# Designing a nanobody against the copper chaperone PCu(A)C

How does a binder cover a surface where nonpolar side chains lie among charged ones? Burying the former is favorable, but stripping water from the latter is costly unless they receive a partner. This is the problem posed by a patch of strands and loops on PCu(A)C, a copper chaperone from Aurantimonadaceae. Every structure and binding effect described here is computed, and none is measured.

Target sequence: MFGRIAPLLATTATLLAQSSIGLSAGTQEPQRSAEVVVEHADLIISSNSDDPSLEGYLVIWNGTDQSTSITDMRSSAFEEITFVQTVKTKGEARVVVQETLSIPAHSELLMRPGGVFLSIDPGKLALRVGEQVSLEILYANGTSAEVAAMIKPDGAALEDHHHGMPQTGRP

Starting nanobody (VHH): QVQLVESGGGLVQAGDSLRLSCAASGRTSRILQMGWFRQAPGKERERVASILIISGYTDYADSVKGRFTISRDNAKRTLYLQMNTLKPEDTAVYYCAAWNLNGYDYWGQGTQVTVSS

Folding the sequences together gives this model.
């Protein structure tokens, strides 16, 4: 007579083994939000204590069915935040001002020095590496988001999604 | 409001190395990018290399890629150009430049680099 205990044990063990960490890590796809969300925010501060300045690098996901635009960004910690883009003209890479930043439907805005980023005038505020600052992001549809951004030293590695950059234990 | 002073130029032989420095002073808070330019006698000034000051993102002219390296020390407000494997066609006055978001450029006095064959 077949016991019912053996089928239950075999089924349970098989399911746990099939969800092993190695397979789950290689096949798991993160569920991206169906909303507009800020997934990461870093500020890089200059080493020059006399005239400090910052650059901002955000990762923003637009999970909606509509294109969106960032029309402004503000912080009580800063005098001015300007959207900029690195463009290449006649073999020269230059940084130019952008009035708005567009994010297509189901797309990510990944800010990078060679692309889009924030130029920040902190005014007179004394900021330190490791502090957090609140940023307010205004969207064209009239909504806004507030996010905490971490201040990092110049030369720090930036957040990167599925990029071919090395991620070994090197500095 | 920003002053740039180059140093490190000189006379060298082909294949030699040379390191240029550019000291920046004054109000530098809105300087986003710096670079090295050069002008040979009777020629137009051309870009050699540029760097975003905070991030360190670099861009090079094709003629110097793999031979020249731009870098900066933000704490010292100093820009560098390491020039390796120098060629006679690298002979020029080398200028340090800086620019802000308003499109206002600042220039140094230049330093002469002469590469003999």
């Amino acid at each position: 007579m077949f016991g019912r205990i053996a089928p239950l044990l075999a089924t349970t063990a098989t399911l746990l083994a099939q969800s092993s960490i190695g397979l789950s890590a290689g096949t798991q796809e993160p569920q991206r939000s169906a909303e507009v969300v800020v997934e990461h925010a870093d500020l890089i501060i200059s080493s020059n204590s006399d005239d400090p300045s910052l650059e901002g690098y955000l990762v923003i996901w637009n999970g909606t069915d509509q294109s969106t635009s960032i029309t402004d960004m503000r912080s009580s910690a800063f005098e001015e935040i300007t959207f900029v883009q690195t463009v290449k003209t006649k073999g020269e890479a230059r940084v130019v001002v952008q009035e708005t930043l567009s994010i297509p439907a189901h797309s990510e805005l990944l800010m990078r020095p060679g692309g889009v980023f924030l130029s920040i005038d902190p005014g007179k505020l004394a900021l330190r590496v490791g502090e957090q600052v609140s940023l307010e992001i205004l969207y064209a549809n009239g909504t806004s988001a507030e996010v905490a951004a971490m201040i990092k030293p110049d030369g720090a590695a930036l957040e990167d999604h599925h990029h071919g950059m090395p991620q070994t234990g090197r500095p | 409001q920003v002053q740039l002073v180059e140093s490190g130029g000189g006379l060298v032989q082909a294949g030699d190395s040379l390191r240029l420095s550019c000291a920046a002073s004054g109000r530098t808070s809105r300087i986003l990018q710096m670079g090295w330019f050069r002008q040979a006698p009777g020629k137009e000034r051309e870009r050699v290399a540029s760097i975003l000051i905070i991030s360190g993102y670099t861009d090079y002219a094709d003629s110097v890629k793999g031979r020249f390296t731009i870098s900066r020390d933000n704490a010292k407000r100093t820009l560098y150009l390491q020039m390796n494997t120098l060629k006679p066609e690298d002979t020029a006055v080398y200028y340090c430049a800086a620019w802000n978001l308003n499109g206002y450029d600042y220039w140094g006095q230049g330093t002469q680099v002469t590469v003999s064959s």

Residues are numbered sequentially along each chain, without an antibody numbering scheme. Replacements are always in the binder, and the residues they contact are the target's. Each step modifies the current lead, initially the starting nanobody, and is judged against it.

1. What does L52I/S55G/Y57F/W99L do? In CDR2, L52 rests against target P113 and F117, S55 against P113, and Y57 against P113 and G114, while W99 in CDR3 lies on target R94. Predicted binding is reduced, so the lead stays. I52 moves to target T86 and V95, the other new side chains only graze the surface, and binder D59 loses its salt bridge to target K88. Thinner packing and the lost charge pair may both contribute.

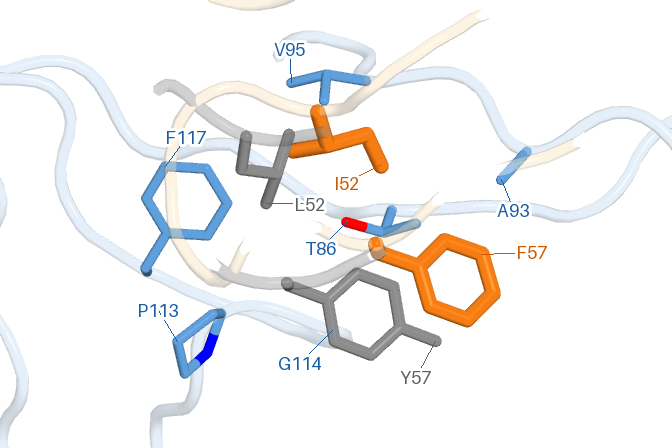
L52I and Y57F near target T86, A93, V95, P113 and F117, with old side chains gray, new ones orange and target residues blue. Each close-up shows one of several predicted models, with close polar atoms joined by dashes; the description keeps to bonds found in a majority of the models.

2. How does S29T/R30H/L32F/L101V fare? In CDR1, S29 touches target D51, R30 skims E80 and S119 to D121, and L32 meets S119. In CDR3, L101 covers target T82 and S119. The variant comes out behind in the prediction and is dropped. It cannot be placed reliably on the target, so no contacts are available to explain the loss.

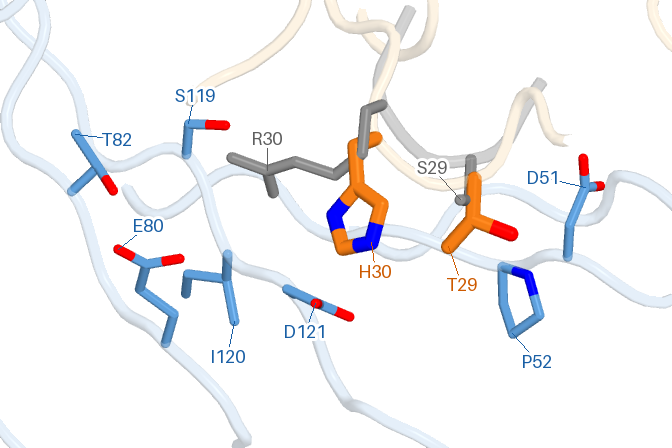
S29T and R30H with target D51, E80, T82, S119 and D121.

3. What follows from S29D/I54M/Y57H/D59S? S29 adjoins target D51, I54 nestles among I44, S53, L54 and E55, Y57 covers P113 and G114, and D59 pairs with K88. Predicted binding is much weaker, and the set is discarded. The pose is uncertain. An aspartate beside target D51 could be repelled, and serine cannot keep the K88 salt bridge, but neither effect is isolated.

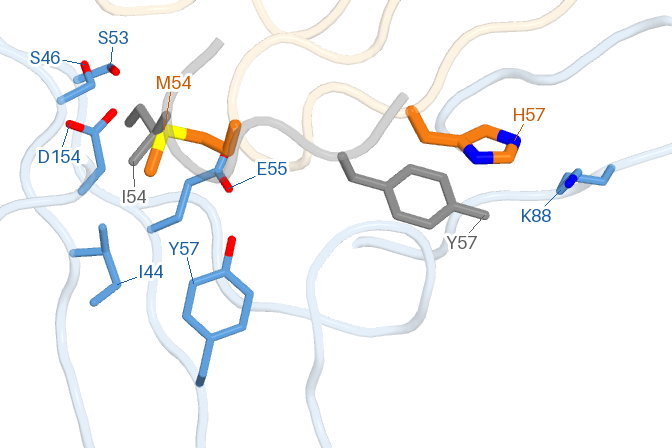
I54M and Y57H with target I44, S53, E55 and K88.

4. Does G103N matter, at a CDR3 position with no lasting target contact? Predicted binding is essentially unchanged, and the lead keeps its glycine. The asparagine also stays clear of the target, which probably explains the indifference, although binder S29 gains a hydrogen bond to target D51.

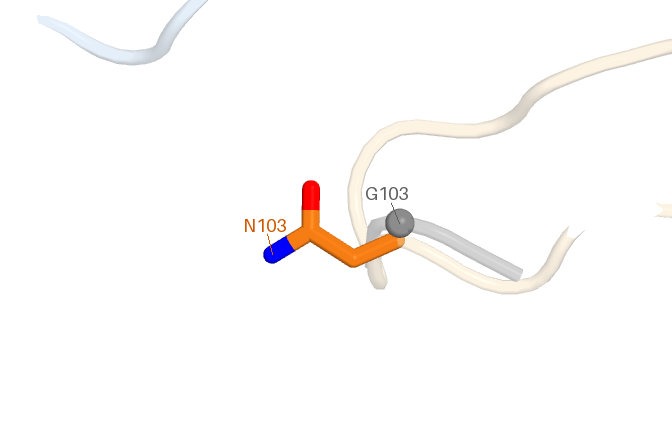
G103N, with no target residue near enough to draw.

5. What happens with the aromatic set R30F/Y57W/D59Y/W99Y? R30 brushes the target around E80 and D121, Y57 lies on P113 and G114, D59 pairs with K88, and W99 leans on R94. The combination is predicted to be severely damaging and is not kept. No dependable pose emerges. Trading charged side chains for bulky rings may suit this polar surface poorly.

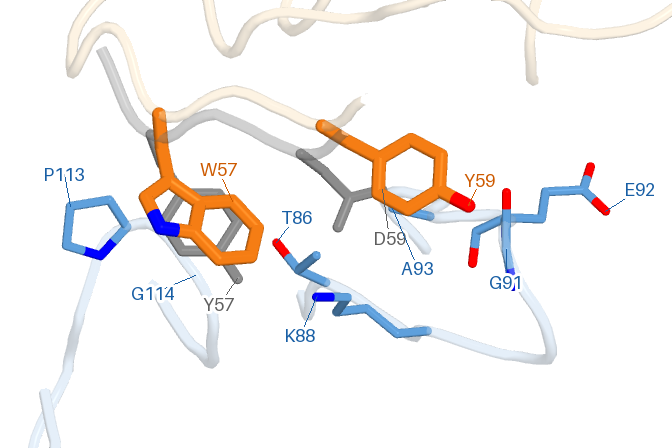
D59Y and Y57W with target K88, E92, A93, P113 and G114.

6. Where does T28H/S29G/S55K/D59E lead? T28 hydrogen-bonds through its backbone to target D51, S29 touches the same residue, S55 meets P113, and D59 pairs with K88. This variant falls far behind in the prediction and is set aside. Glutamate preserves the charge at position 59, but without a trustworthy pose the cause of the loss remains open.

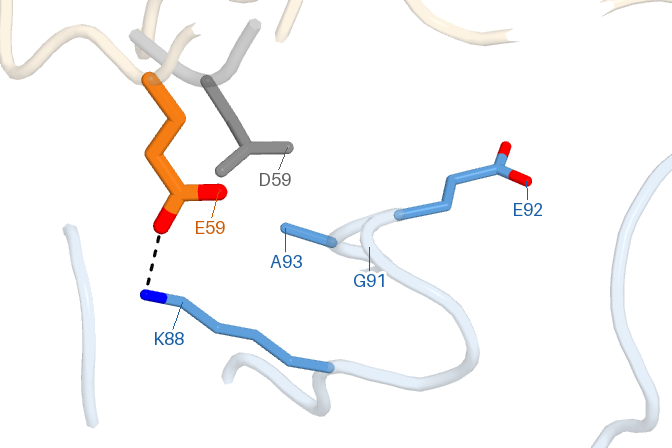
D59E with target K88, G91, E92 and A93.

7. What is the effect of G26S, where the CDR1 glycine only grazes target D51? It is predicted to be tolerated, without a gain, so the lead stands. The serine finds no regular partner, and the contacts of binder S29 with target D51 and binder L32 with target S119 lapse. They apparently contribute little in this pose.

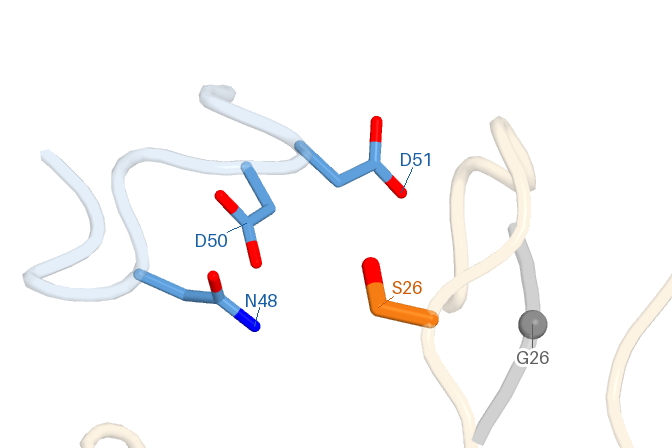
G26S near target N48, D50 and D51, with the old binder laid onto the new pose.

8. And G26R, which puts a positive charge on that same residue at the edge of target D51? Predicted binding stays about level, and glycine is retained. R26 does not engage the target. The same S29 and L32 contacts lapse, while binder R30 now touches target S53 and hydrogen-bonds to S119. Position 26 seems too peripheral for its charge to count.

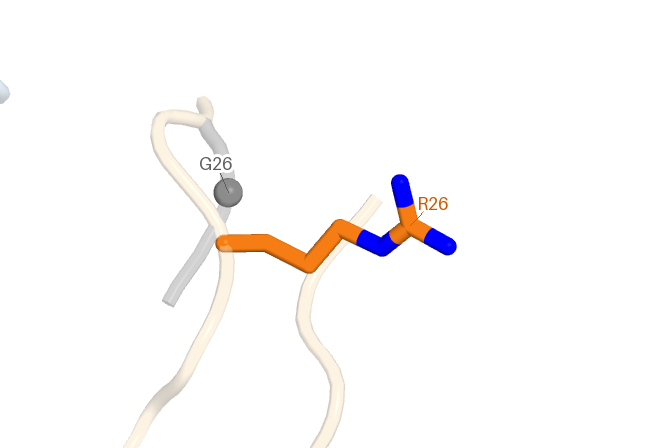
G26R, with no target residue within drawing range.

9. How does G26P/L101V compare? G26 is marginal to target D51, and L101 lies across T82 and S119. Predicted binding is weaker, and the pair is dropped. P26 has no stable contact, and V101 meets target V97 instead of the leucine's partners. Either that shift or proline's restriction of the CDR1 backbone could be responsible.

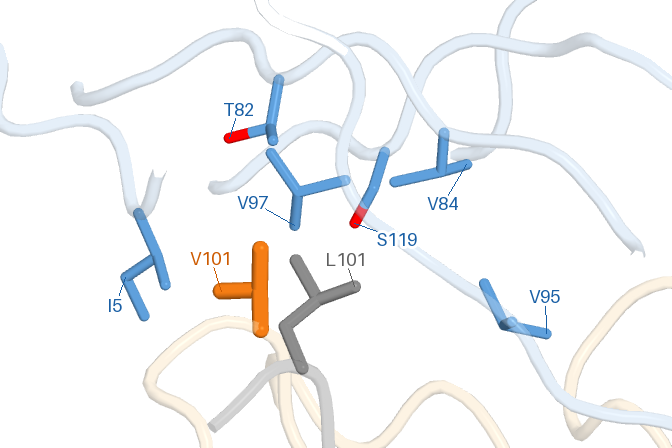
L101V with target T82, V84, V95, V97 and S119.

10. What comes of L52I/I54A/S55G/L101T? L52 contacts target P113 and F117, I54 sits among I44, S53, L54 and E55, S55 touches P113, and L101 covers T82 and S119. The set is predicted to be advantageous and becomes the current lead. I52 lies on target T86, A93 and V95, A54 fits against E55 and F117, G55 skims P113, and T101 lightly meets T82 and V97. Binder L32 moves from target S119 to V95, binder Y57 leaves P113 and G114 for A93, and binder S29 hydrogen-bonds to D51.

Smaller side chains may let the nanobody settle onto the strand carrying target A93 and V95. L52I and S55G also appear in the weaker variant of step 1, so their company matters, and no single replacement can take the credit.

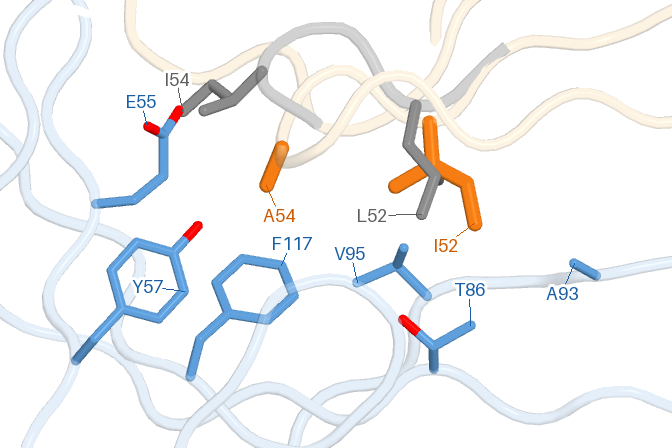
I54A and L52I with target E55, T86, A93, V95 and F117, the old binder laid onto the new pose.

11. What does L32Y/Y104R do to this lead? L32 now sits against target V84 and V95, while Y104 has no persistent contact. Predicted binding is sharply reduced, and the pair is rejected. The pose cannot be trusted. A ring may fit less well than leucine between the valines, though Y104R could also disturb CDR3.

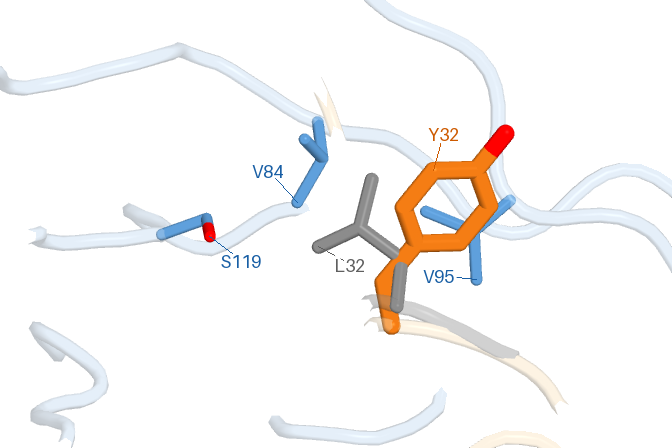
L32Y with target V84, V95 and S119.

12. What about R30S/T101F? R30 now forms a salt bridge with target E80, hydrogen-bonds to T82 and lies against D121, while T101 only brushes T82 and V97. The pair is predicted to be strongly damaging and is left behind. F101 does make fuller contact with target T82 and V97, but S30 loses touch with the target. Removing arginine from an acidic patch is a plausible cause, although the phenylalanine may share the blame.

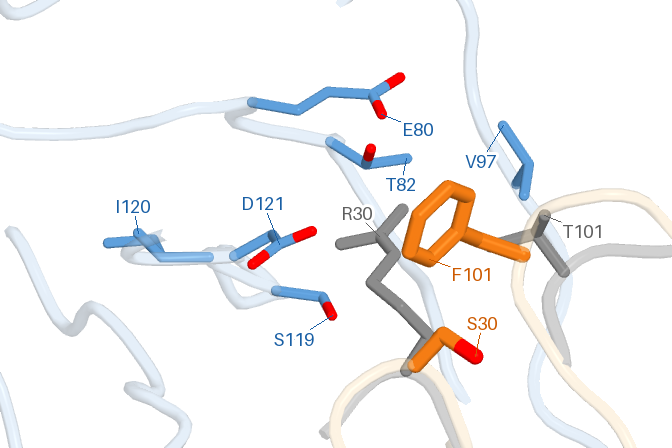
T101F and R30S with target E80, T82, V97, S119 and D121.

13. What happens when S29A removes a hydroxyl? S29 hydrogen-bonds to target D51 through both its side chain and its backbone. Predicted binding is improved, and alanine joins the current lead. A29 keeps the backbone bond and fits against target S53, while binder R30 gains packing against E80. A snug methyl group seems worth more here than a hydrogen bond that competes with water.

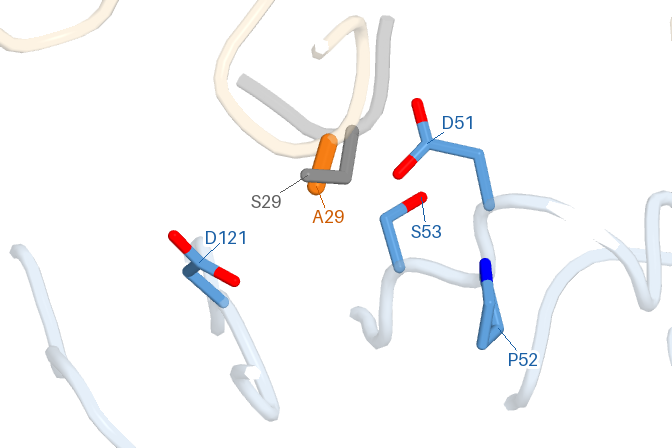
S29A with target D51, P52, S53 and D121.

14. How does A29L/I52V/G55L/Y57Q perform? A29 contacts target D51 and S53, I52 lies on A93 and V95, G55 skims P113, and Y57 has no consistent partner at this stage. Predicted binding is far weaker, so the lead is unaltered. No reliable pose is found. Leucines may crowd positions 29 and 55, but the replacements cannot be separated.

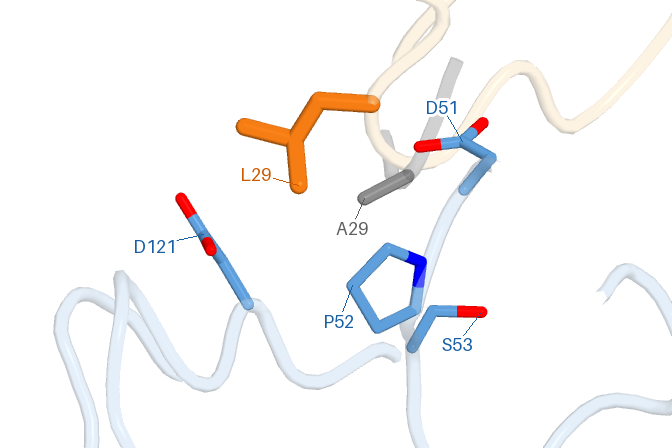
A29L with target D51, P52, S53 and D121.

15. What results from R30K/I52P? R30 now forms salt bridges with target E79, E80 and D121, and I52 covers A93 and V95. The variant comes out far behind in the prediction and is not adopted. Its placement is doubtful. Lysine keeps the charge but lacks arginine's broad guanidinium group for bridging carboxylates, and proline could independently distort CDR2.

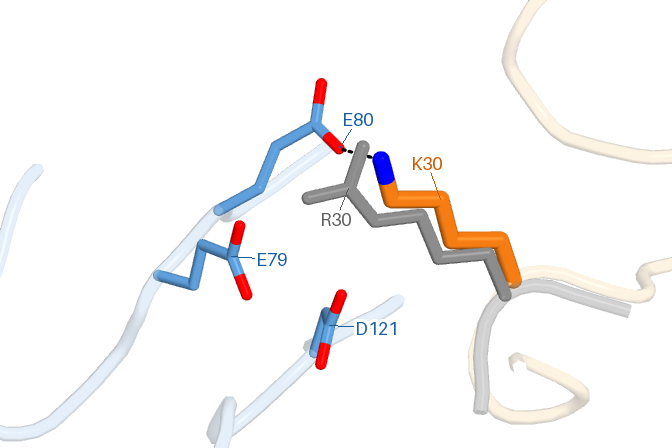
R30K with target E79, E80 and D121.

16. What do the charges of N100D/N102R bring to CDR3? N100 makes no sustained target contact, and N102 just reaches target E80. Predicted binding is stronger, and both enter the current lead. R102 forms a salt bridge with target E80, binder A29 gains contact with D121, and D100 stays off the target. The new charge pair is the likeliest reason, though an indirect effect of D100 is possible.

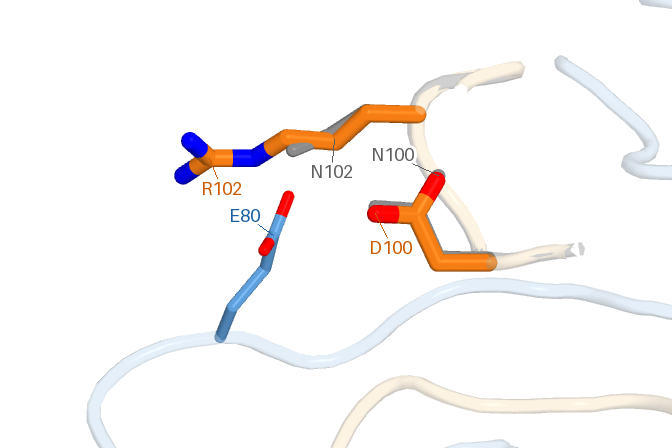
N102R and N100D with target E80.

17. What does T101K do, placing another positive charge next door, where threonine rests on target T82? It is predicted to be highly damaging, and threonine stays. K101 still touches target T82 and hydrogen-bonds to the backbone of S119, but binder R30 loses its salt bridge and packing with E80, and binder A29 loses D121. The long lysine probably crowds or repels R30, costing more than its new bond supplies.

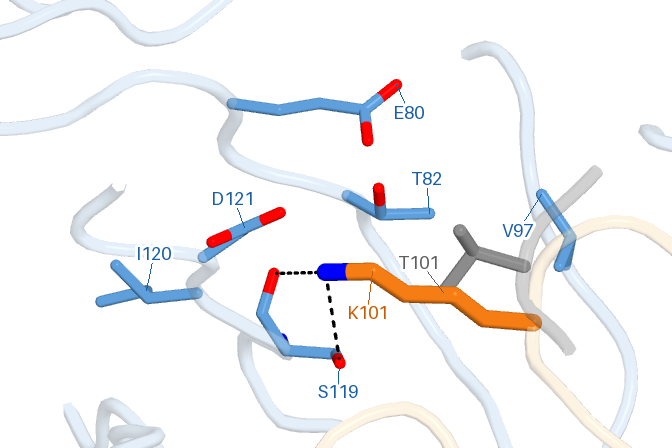
T101K with target E80, T82, S119 and D121.

The best design is the lead from step 16, carrying S29A/L52I/I54A/S55G/N100D/L101T/N102R. Its predicted binding is much stronger than that of the starting nanobody, and its interface is modelled with confidence.

Final sequence: QVQLVESGGGLVQAGDSLRLSCAASGRTARILQMGWFRQAPGKERERVASIIIAGGYTDYADSVKGRFTISRDNAKRTLYLQMNTLKPEDTAVYYCAAWDTRGYDYWGQGTQVTVSS

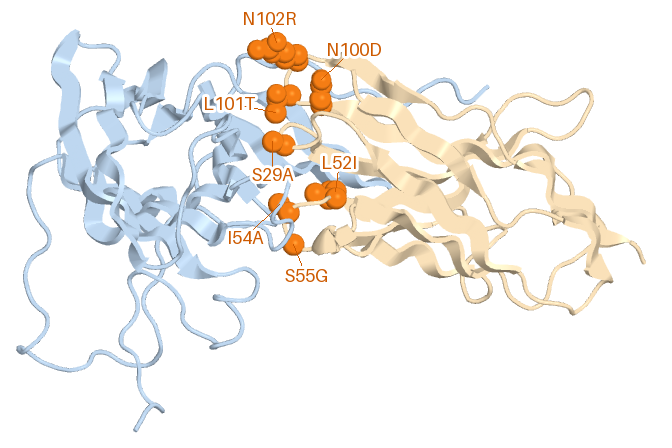
The final complex, with the target pale blue, the binder pale orange and side chains that differ from the start as orange spheres.

What, then, does this target want? The predictions favor arginines facing its acidic cluster: binder R30 pairs with target E79, E80 and D121, R27 with E79 and D121, and R102 with E80. Nearby, target D51 is held by hydrogen bonds from binder T28 and the backbone of A29, and by a salt bridge from framework R77. Alanine is preferred to serine at binder position 29.

On the strands, the predictions favor moderate aliphatic side chains, with binder L32 on target V84 and V95 and I52 on A93, R94 and V95. Binder Q33 and D59 hydrogen-bond to that strand's backbone, and Y57 covers target K88 and A93. Compact residues at binder positions 54, 55 and 101 are favored as part of a set, with A54 against target E55 and F117 and T101 against T82.

The predictions argue against lysine at binder position 101. Less certainly, because these changes come only in combinations, they discourage replacing R30 or D59 and adding bulk at 29, 32 or 55. Positions 26 and 103 offer little in the variants tried. A new contact appears worthwhile only if it leaves the arginine pairings at the acidic cluster intact.